# Shaping a nanobody against an RNA methyltransferase

The target is 16S rRNA (guanine966-N2)-methyltransferase, or possibly one domain of it.

Target sequence: MRIIAGAFKGSRLVAPSGSNTRPTSDRVKESLFSMLDGYGVLKAANVLDLFAGSGGLGLEAMSRGAAEVDFVDSSGSSARAVEANAKKLGIGHSTRIHSADVVSFLASQHGSKQQAPEQHGQAPEQHDQTPEQHDPVQLTFEQHGSESFGGLDVQQEGGVLEARSDDEGRIFDLVFMDPPYPLGEDAVTQILSRLSGLLDMESIVVVERASRAPEPMMPSTLEVFRTKTFGETTLHFVQLTATTEDVTQAV

Starting nanobody (VHH): QVQLVESGGGLVQPGGSLRLSCAASGFTFSDYFMNWVRQPPGKGLEWVSGIGSKRDRKTYADSVEGRFTIIRDNDKKMVYLQMTSLKTEDTAVYYCAREPRMYADLESLAKGVEGQGTQVTVSS

A model of the two together, with the target as the first chain:
């Protein structure tokens, strides 16, 4: 598989060892990124690639002008493939790789800002911020430039662990979510619900599903604003629901 | 109450430039995404450009990309549309519109139009 366009066009990506089940075609990937470019979400984006596999989607976004990318995959072979690919492209400093279960990763993130007050009701609250907002940033490979993309804060940014700073209030502009086929619909909805606190009103979540799968049920904090089908693959484009339509008088 | 006041239109020759302004009041400006829509003579509304509320994310209709620039000033509660290389098909009444969602359809944007618009006429 390879990068289709942008700064790294034509670069070949290694696949995770031992697995060969990747349904996303170059045609679907090209159409997806054409649409994302039209929405204006790619430039300088903070990207999250859930169920990353080889990192093909997140790395294509970086090639097309994204600023930083976090990859999450529970497979060690996926994490190694993503690391090799990011190093090959020279973007290790803008890449964080999390060899973790997606639900566990999302539970470890915090940081809703008031301007997007839509914390769904069972949000993991601050209390488990335990500390800190969370992030044991050293789980990413070497020093990532976490503070370079706005995760300021304590530790970190210094060294690798800025304690809580990399975890504070991180907002992703673009999230890819390509869950493995056996993952059930309730789990998909749960992941979407946990994503809400990591988004703002300009964020897009791209959910890839088999066309035969049911349409994902959105939590009350999210809505689908576009759906596009390419044969056996369907993409759902998701944003935060609008929560305010008030007329504010001058106070 | 909610007000959007457009200005800056006028008569220009093809290839000319104009800058439209939209002054907003009566709502928390930074909570809304702002858009320009236009109504050509005898036609319905069409979307022109949008700008994000939090970061400098700008979107453009294909027909105007590369020629128009949308600009936002939250401190002054202003939105601008800098138009260059104007063509006769750009002739329209231009309105600004507010929208609580970044990714909304034209019907929703039409509900966010509050002002009288400003006429742009491009003619030899």
């Amino acid at each position: 598989m390879r990068i289709i366009a942008g700064a790294f066009k034509g670069s070949r990506l290694v696949a995770p060892s031992g697995s060969n089940t990747r349904p996303t075609s170059d045609r679907v990937k090209e159409s997806l990124f054409s649409m994302l470019d039209g929405y204006g979400v790619l430039k300088a984006a903070n990207v999250l690639d859930l169920f990353a596999g080889s990192g093909g989607l997140g790395l294509e976004a970086m090639s097309r002008g994204a600023a930083e990318v976090d990859f999450v995959d529970s497979s060690g072979s996926s994490a190694r493939a993503v690391e090799a690919n990011a190093k090959k492209l020279g973007i290790g400093h803008s890449t964080r790789i999390h060899s973790a279960d997606v639900v566990s990763f999302l539970a470890s993130q915090h940081g809703s800002k008031q301007q997007a007050p839509e914390q769904h009701g069972q949000a993991p609250e601050q209390h488990d911020q335990t500390p800190e907002q969370h992030d044991p940033v050293q789980l990413t490979f070497e020093q990532h430039g976490s503070e370079s993309f706005g995760g300021l804060d304590v530790q970190q940014e210094g060294g690798v662990l800025e304690a809580r700073s990399d975890d504070e209030g991180r907002i992703f502009d673009l999230v890819f979510m390509d869950p493995p086929y056996p993952l059930g619909e309730d789990a998909v909805t749960q992941i979407l619900s946990r994503l809400s606190g990591l988004l703002d009103m300009e964020s897009i979540v791209v959910v890839e599903r088999a066309s035969r799968a049911p349409e994902p049920m959105m939590p009350s904090t999210l809505e689908v604003f576009r759906t596009k089908t390419f044969g056996e693959t369907t993409l759902h484009f998701v944003q935060l629901t609008a929560t305010t339509e008030d007329v504010t008088q001058a106070v | 109450q909610v007000q959007l006041v457009e200005s800056g239109g006028g008569l220009v020759q093809p290839g000319g430039s104009l800058r439209l302004s939209c002054a907003a009041s009566g709502f928390t400006f930074s909570d809304y995404f702002m858009n320009w829509v236009r109504q050509p003579p005898g036609k319905g509304l069409e979307w022109v450009s949008g700008i994000g509320s939090k970061r400098d994310r700008k979107t453009y209709a294909d027909s105007v990309e590369g020629r128009f620039t949308i600009i936002r000033d939250n401190d002054k509660k202003m939105v601008y549309l800098q138009m260059t290389s104007l063509k006769t098909e750009d002739t329209a009444v231009y309105y600004c519109a507010r929208e609580p969602r970044m990714y909304a359809d034209l019907e929703s944007l039409a509900k966010g139009v509050e002002g009288q618009g400003t006429q742009v006429t491009v003619s030899s």

Numbering runs sequentially along each chain rather than by an antibody scheme. The target site includes an acidic loop, D200 to S203, strand residues I204, E223, F225 and Q239, and the helix residue Y39. All structures and changes in binding here come from computation, not measurement. Each design is compared with the current lead, initially the starting nanobody.

## The acidic loop and its surroundings

Does G52D/S53R/R57N/M102V make this nanobody a better binder? No, it is predicted to be far worse. In the current lead, binder R57 forms salt bridges with target D173 and E202, while binder G52, S53 and M102 also lie by E202. The variant has no reliable pose. Removing R57 or adding an acid beside E202 could be responsible, but neither is tested alone.

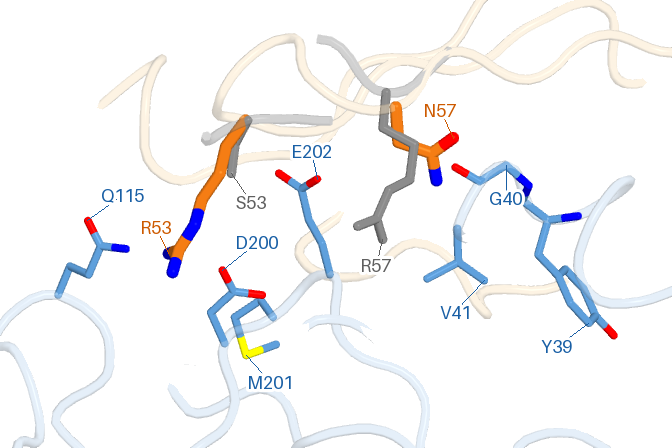
R57N and S53R are overlaid on the earlier pose near target Y39 and D200 to E202, with old side chains gray, new ones orange and target residues blue. Here and below, any dashes link polar atoms that lie close in one sampled model; the text goes by what most predictions agree on, which may be fewer bonds.

Imagine the current lead with only S53R/P100K added: how would its affinity compare? Predicted affinity is higher. Binder R53 keeps serine's backbone hydrogen bond to target E202 and now rests against M201. Binder K100 retains proline's contact with target A242 but not E245, and the pose shifts. Extra positive charge plausibly suits this acidic surface. Both swaps carry forward.

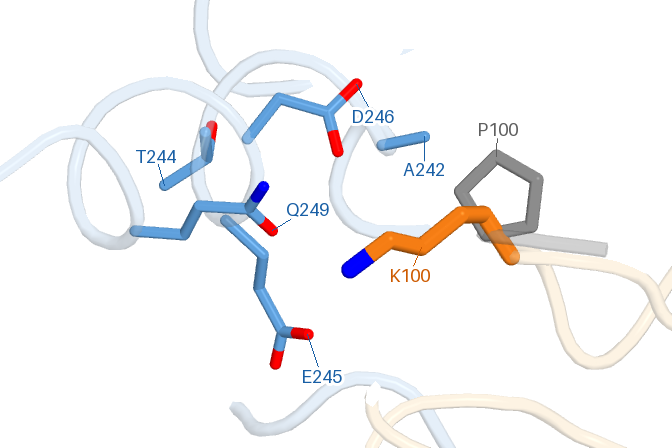
P100K is shown with target A242, E245 and D246.

What effect does F33G/R53K have on affinity? Computed affinity falls sharply. Glycine removes the ring that lay against target M201 and E202, while lysine keeps the backbone bond to E202 but leaves M201. In the shifted pose, binder R57 loses its salt bridge to target D173. New contacts from binder R101 and M102 to target M201 apparently cannot compensate.

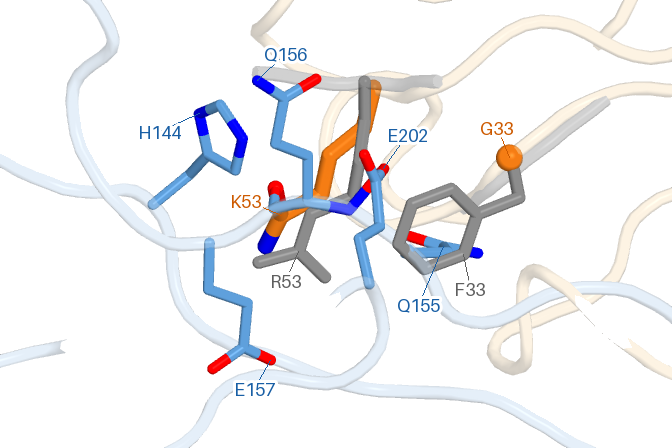
R53K and F33G appear with target E202 and Q155 to E157, the old binder overlaid on the new pose.

## The strands and the neighboring helix

Should R101V/Y103I be avoided? Yes, predicted binding drops steeply. Binder R101 pairs with target E223, and binder Y103 nestles among target Y39, I204, F225 and Q239. No dependable pose emerges for the variant, but valine cannot form the salt bridge, and isoleucine probably covers this partly aromatic patch less well than a ring.

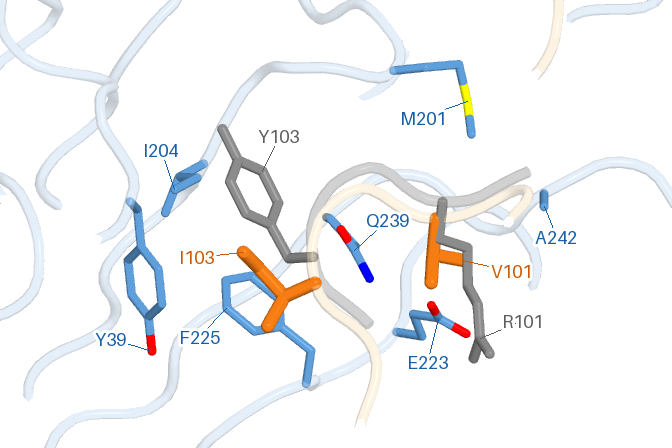
Y103I and R101V are shown with target Y39, I204, E223 and F225.

Does R53G/R101Q/Y103F/S108E give a better or a worse binder? A much worse one is predicted. Binder G53 loses contact with target M201, and binder Q101 reduces the salt bridge with target E223 to a hydrogen bond. Binder F103 touches only target Y39 and F225, while position 108 stays out of steady contact. The pose shifts, and binder R57 loses its salt bridge to target E202. Weaker charge pairing is a likely contributor.

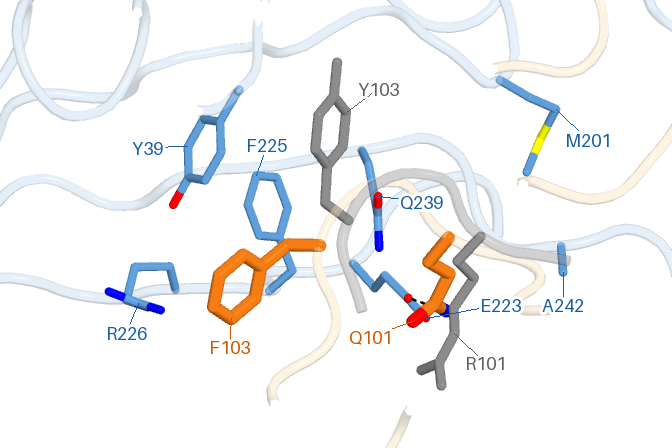
Y103F and R101Q appear beside target Y39, E223, F225 and Q239.

## Binder position 33 and the loop around 103

Suppose F33V/M102Y were present: would the binder be poorer? Yes, it is expected to be far poorer. Both original side chains lean on target E202, and binder F33 also meets target M201. Shrinking one while enlarging the other may spoil that fit, though the variant cannot be placed with confidence.

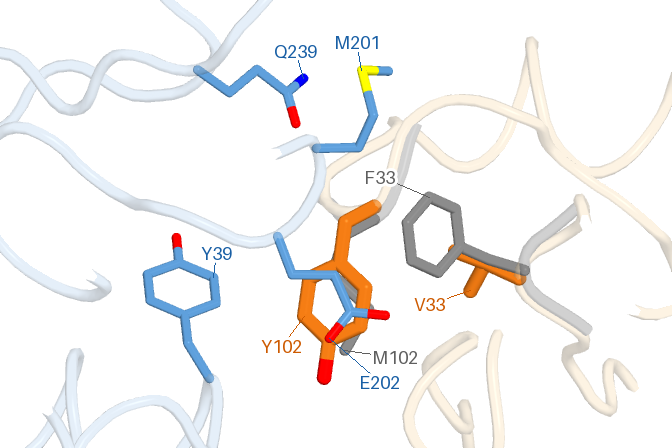
M102Y and F33V are shown with target M201 and E202.

Does F33W/D56N improve the binder? No, modelled binding is much worse. Binder D56 has no stable target contact to lose, so suspicion falls on tryptophan, which may be too bulky beside target M201 and E202. Without a trustworthy pose, that remains an inference.

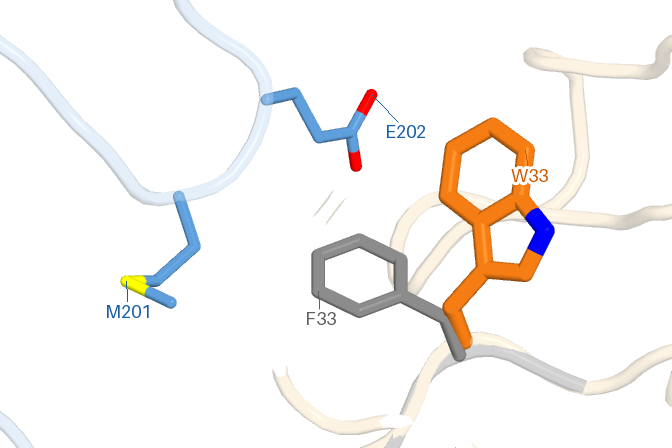
F33W is overlaid on the earlier pose beside target M201 and E202.

Picture a design differing from the current lead only by F33L/Y103K: how does its affinity compare? It is predicted to be far lower. Leucine replaces the ring beside target M201, and lysine puts a charge where tyrosine met target Y39, I204 and F225. That largely nonpolar patch probably suits lysine badly, although no convincing pose is found.

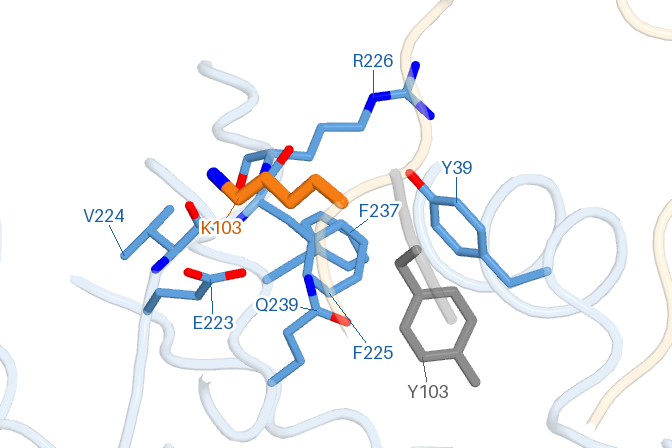
Y103K is overlaid on the earlier pose near target Y39, F225 and Q239.

How does R53I/R101G/Y103F/S108E affect affinity? Computed affinity decreases greatly. The arginines that met target M201 and E223 are gone, the ring at binder 103 loses its hydroxyl, and an acid replaces a serine with no steady contact. The pose is uncertain, but a more negative binder plausibly matches this acidic site poorly.

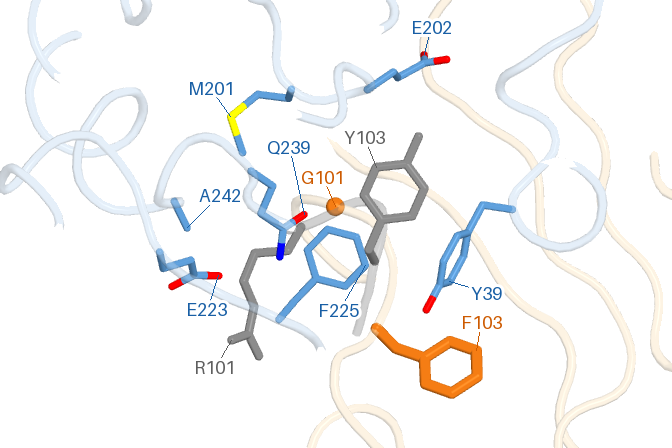
Y103F and R101G are overlaid on the earlier pose near target Y39, E223 and F225.

Should F33I/Y103F/D105P/L106I be avoided? No, it boosts predicted binding. Binder F103 gives up tyrosine's hydrogen bond to the target E202 backbone but still lies against Y39, I204, F225 and Q239, so the hydroxyl appears dispensable here. Binder I33 only grazes target M201 and E202, and binder positions 105 and 106 make no lasting contact before or after.

As the pose shifts, binder R53 gains a salt bridge to target E202, and binder K54 one to target D173. Binder R57 trades its D173 bridge for a hydrogen bond to the target Y39 backbone, and some packing against target M201 and A242 is lost. The rearrangement may explain the gain, but no single swap can be credited. All four carry forward.

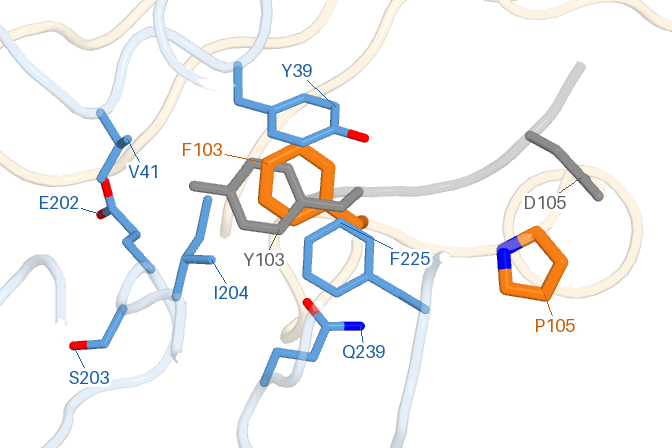
Y103F and D105P appear with target Y39, I204, F225 and Q239.

## Charged residues around the site

Would you judge R55G/G112A to give a better or a worse binder? A better one, by prediction. Binder R55 surrenders its salt bridge to target D173, and neither new residue holds a target contact. In the shifted pose, binder R53 gains a bridge to target D200, but binder K54 loses its bridges to target D173 and D200, and binder D56 approaches the like-charged target E202. These contacts do not readily explain the gain. This design becomes the current lead.

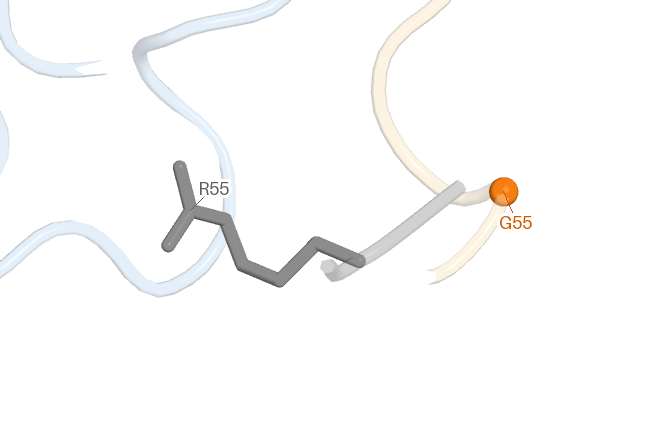
R55G is shown with the old binder overlaid on the new pose and no target residue close enough to draw.

Suppose K100R/R101K were present: would binding suffer? Yes, predicted binding is far poorer. Binder R100 gains a salt bridge to target D246, where lysine only brushed the surface. Binder K101 still pairs with target E223 and touches Q239, but loses arginine's packing against E223 and A242. Net charge is unchanged, which suggests that side-chain shape matters too.

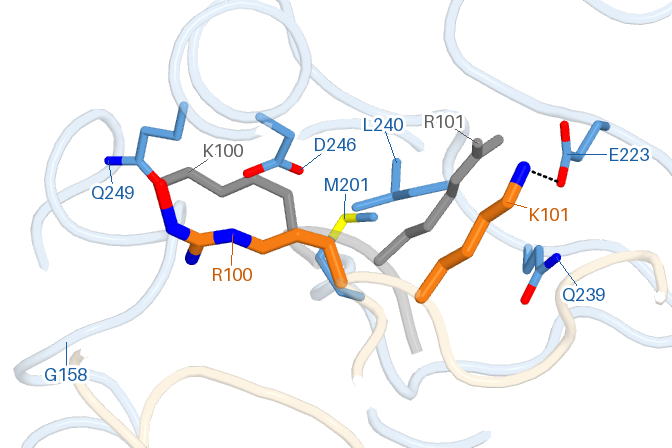
R101K and K100R appear with target E223, Q239 and D246.

Does G52A/R101I make a better binder? No, the computed result is far worse. Alanine settles against target E202, which glycine hardly reached. Isoleucine keeps contact with target Q239 and A242 but loses the E223 salt bridge. That loss is the likelier cause, though alanine may contribute.

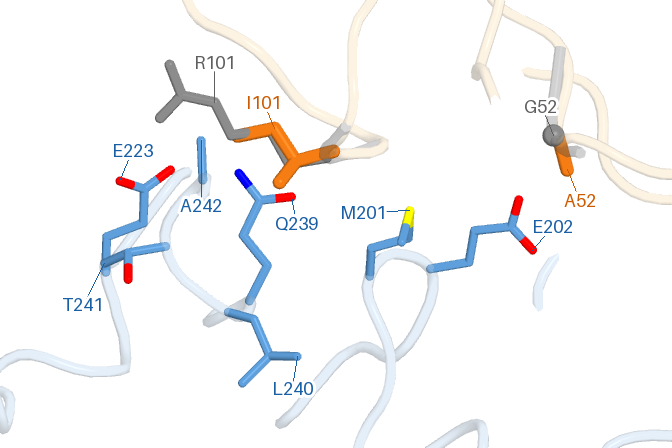
R101I and G52A are shown with target E202, E223, Q239 and A242.

Imagine adding only R98Y/R101Y to the current lead: where would affinity stand? It is expected to be much lower. Binder R98 has no steady target contact, although it might support the binding loop. Tyrosine at 101 cannot reproduce the salt bridge to target E223, and the variant finds no reliable pose.

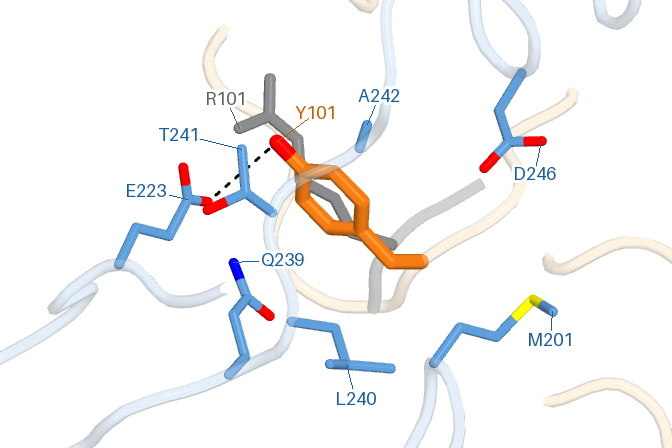
R101Y appears with target E223, Q239 and A242.

## The whole interface

The best design carries F33I/S53R/R55G/P100K/Y103F/D105P/L106I/G112A. It is predicted to bind far better than the starting nanobody, with a confidently modelled interface.

Final sequence: QVQLVESGGGLVQPGGSLRLSCAASGFTFSDYIMNWVRQPPGKGLEWVSGIGRKGDRKTYADSVEGRFTIIRDNDKKMVYLQMTSLKTEDTAVYYCAREKRMFAPIESLAKAVEGQGTQVTVSS

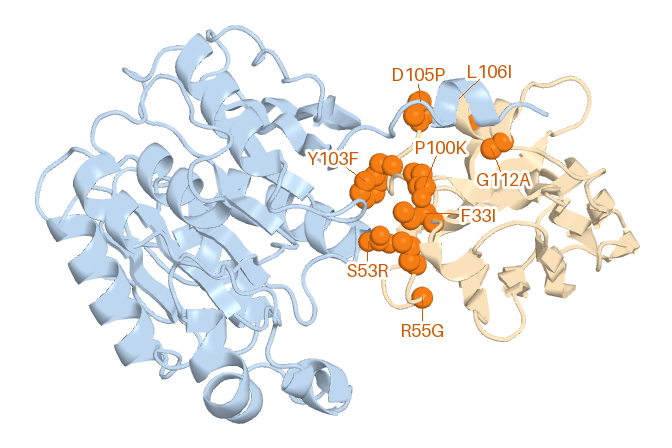
The final complex shows the target in pale blue and the binder in pale orange, with side chains that differ from the start as orange spheres.

The predictions favor arginines at binder 53 and 57 facing the target's acidic loop, both pairing with E202 and R53 also with D200. They favor arginine at binder 101 against target E223, and an aromatic ring at binder 103 against target Y39, I204, F225 and Q239, where phenylalanine suffices. Binder I33 and M102 add packing against target E202, as does binder T59 against target Y39. Not every positive charge is needed, as R55G shows.

They disfavor designs that replace binder R101, even with lysine, remove the ring at 103, or alter G52, R57 or M102. The same holds for glycine, valine, leucine or tryptophan at 33. Each of these swaps comes with others, so the cautions apply most firmly to the combinations tried.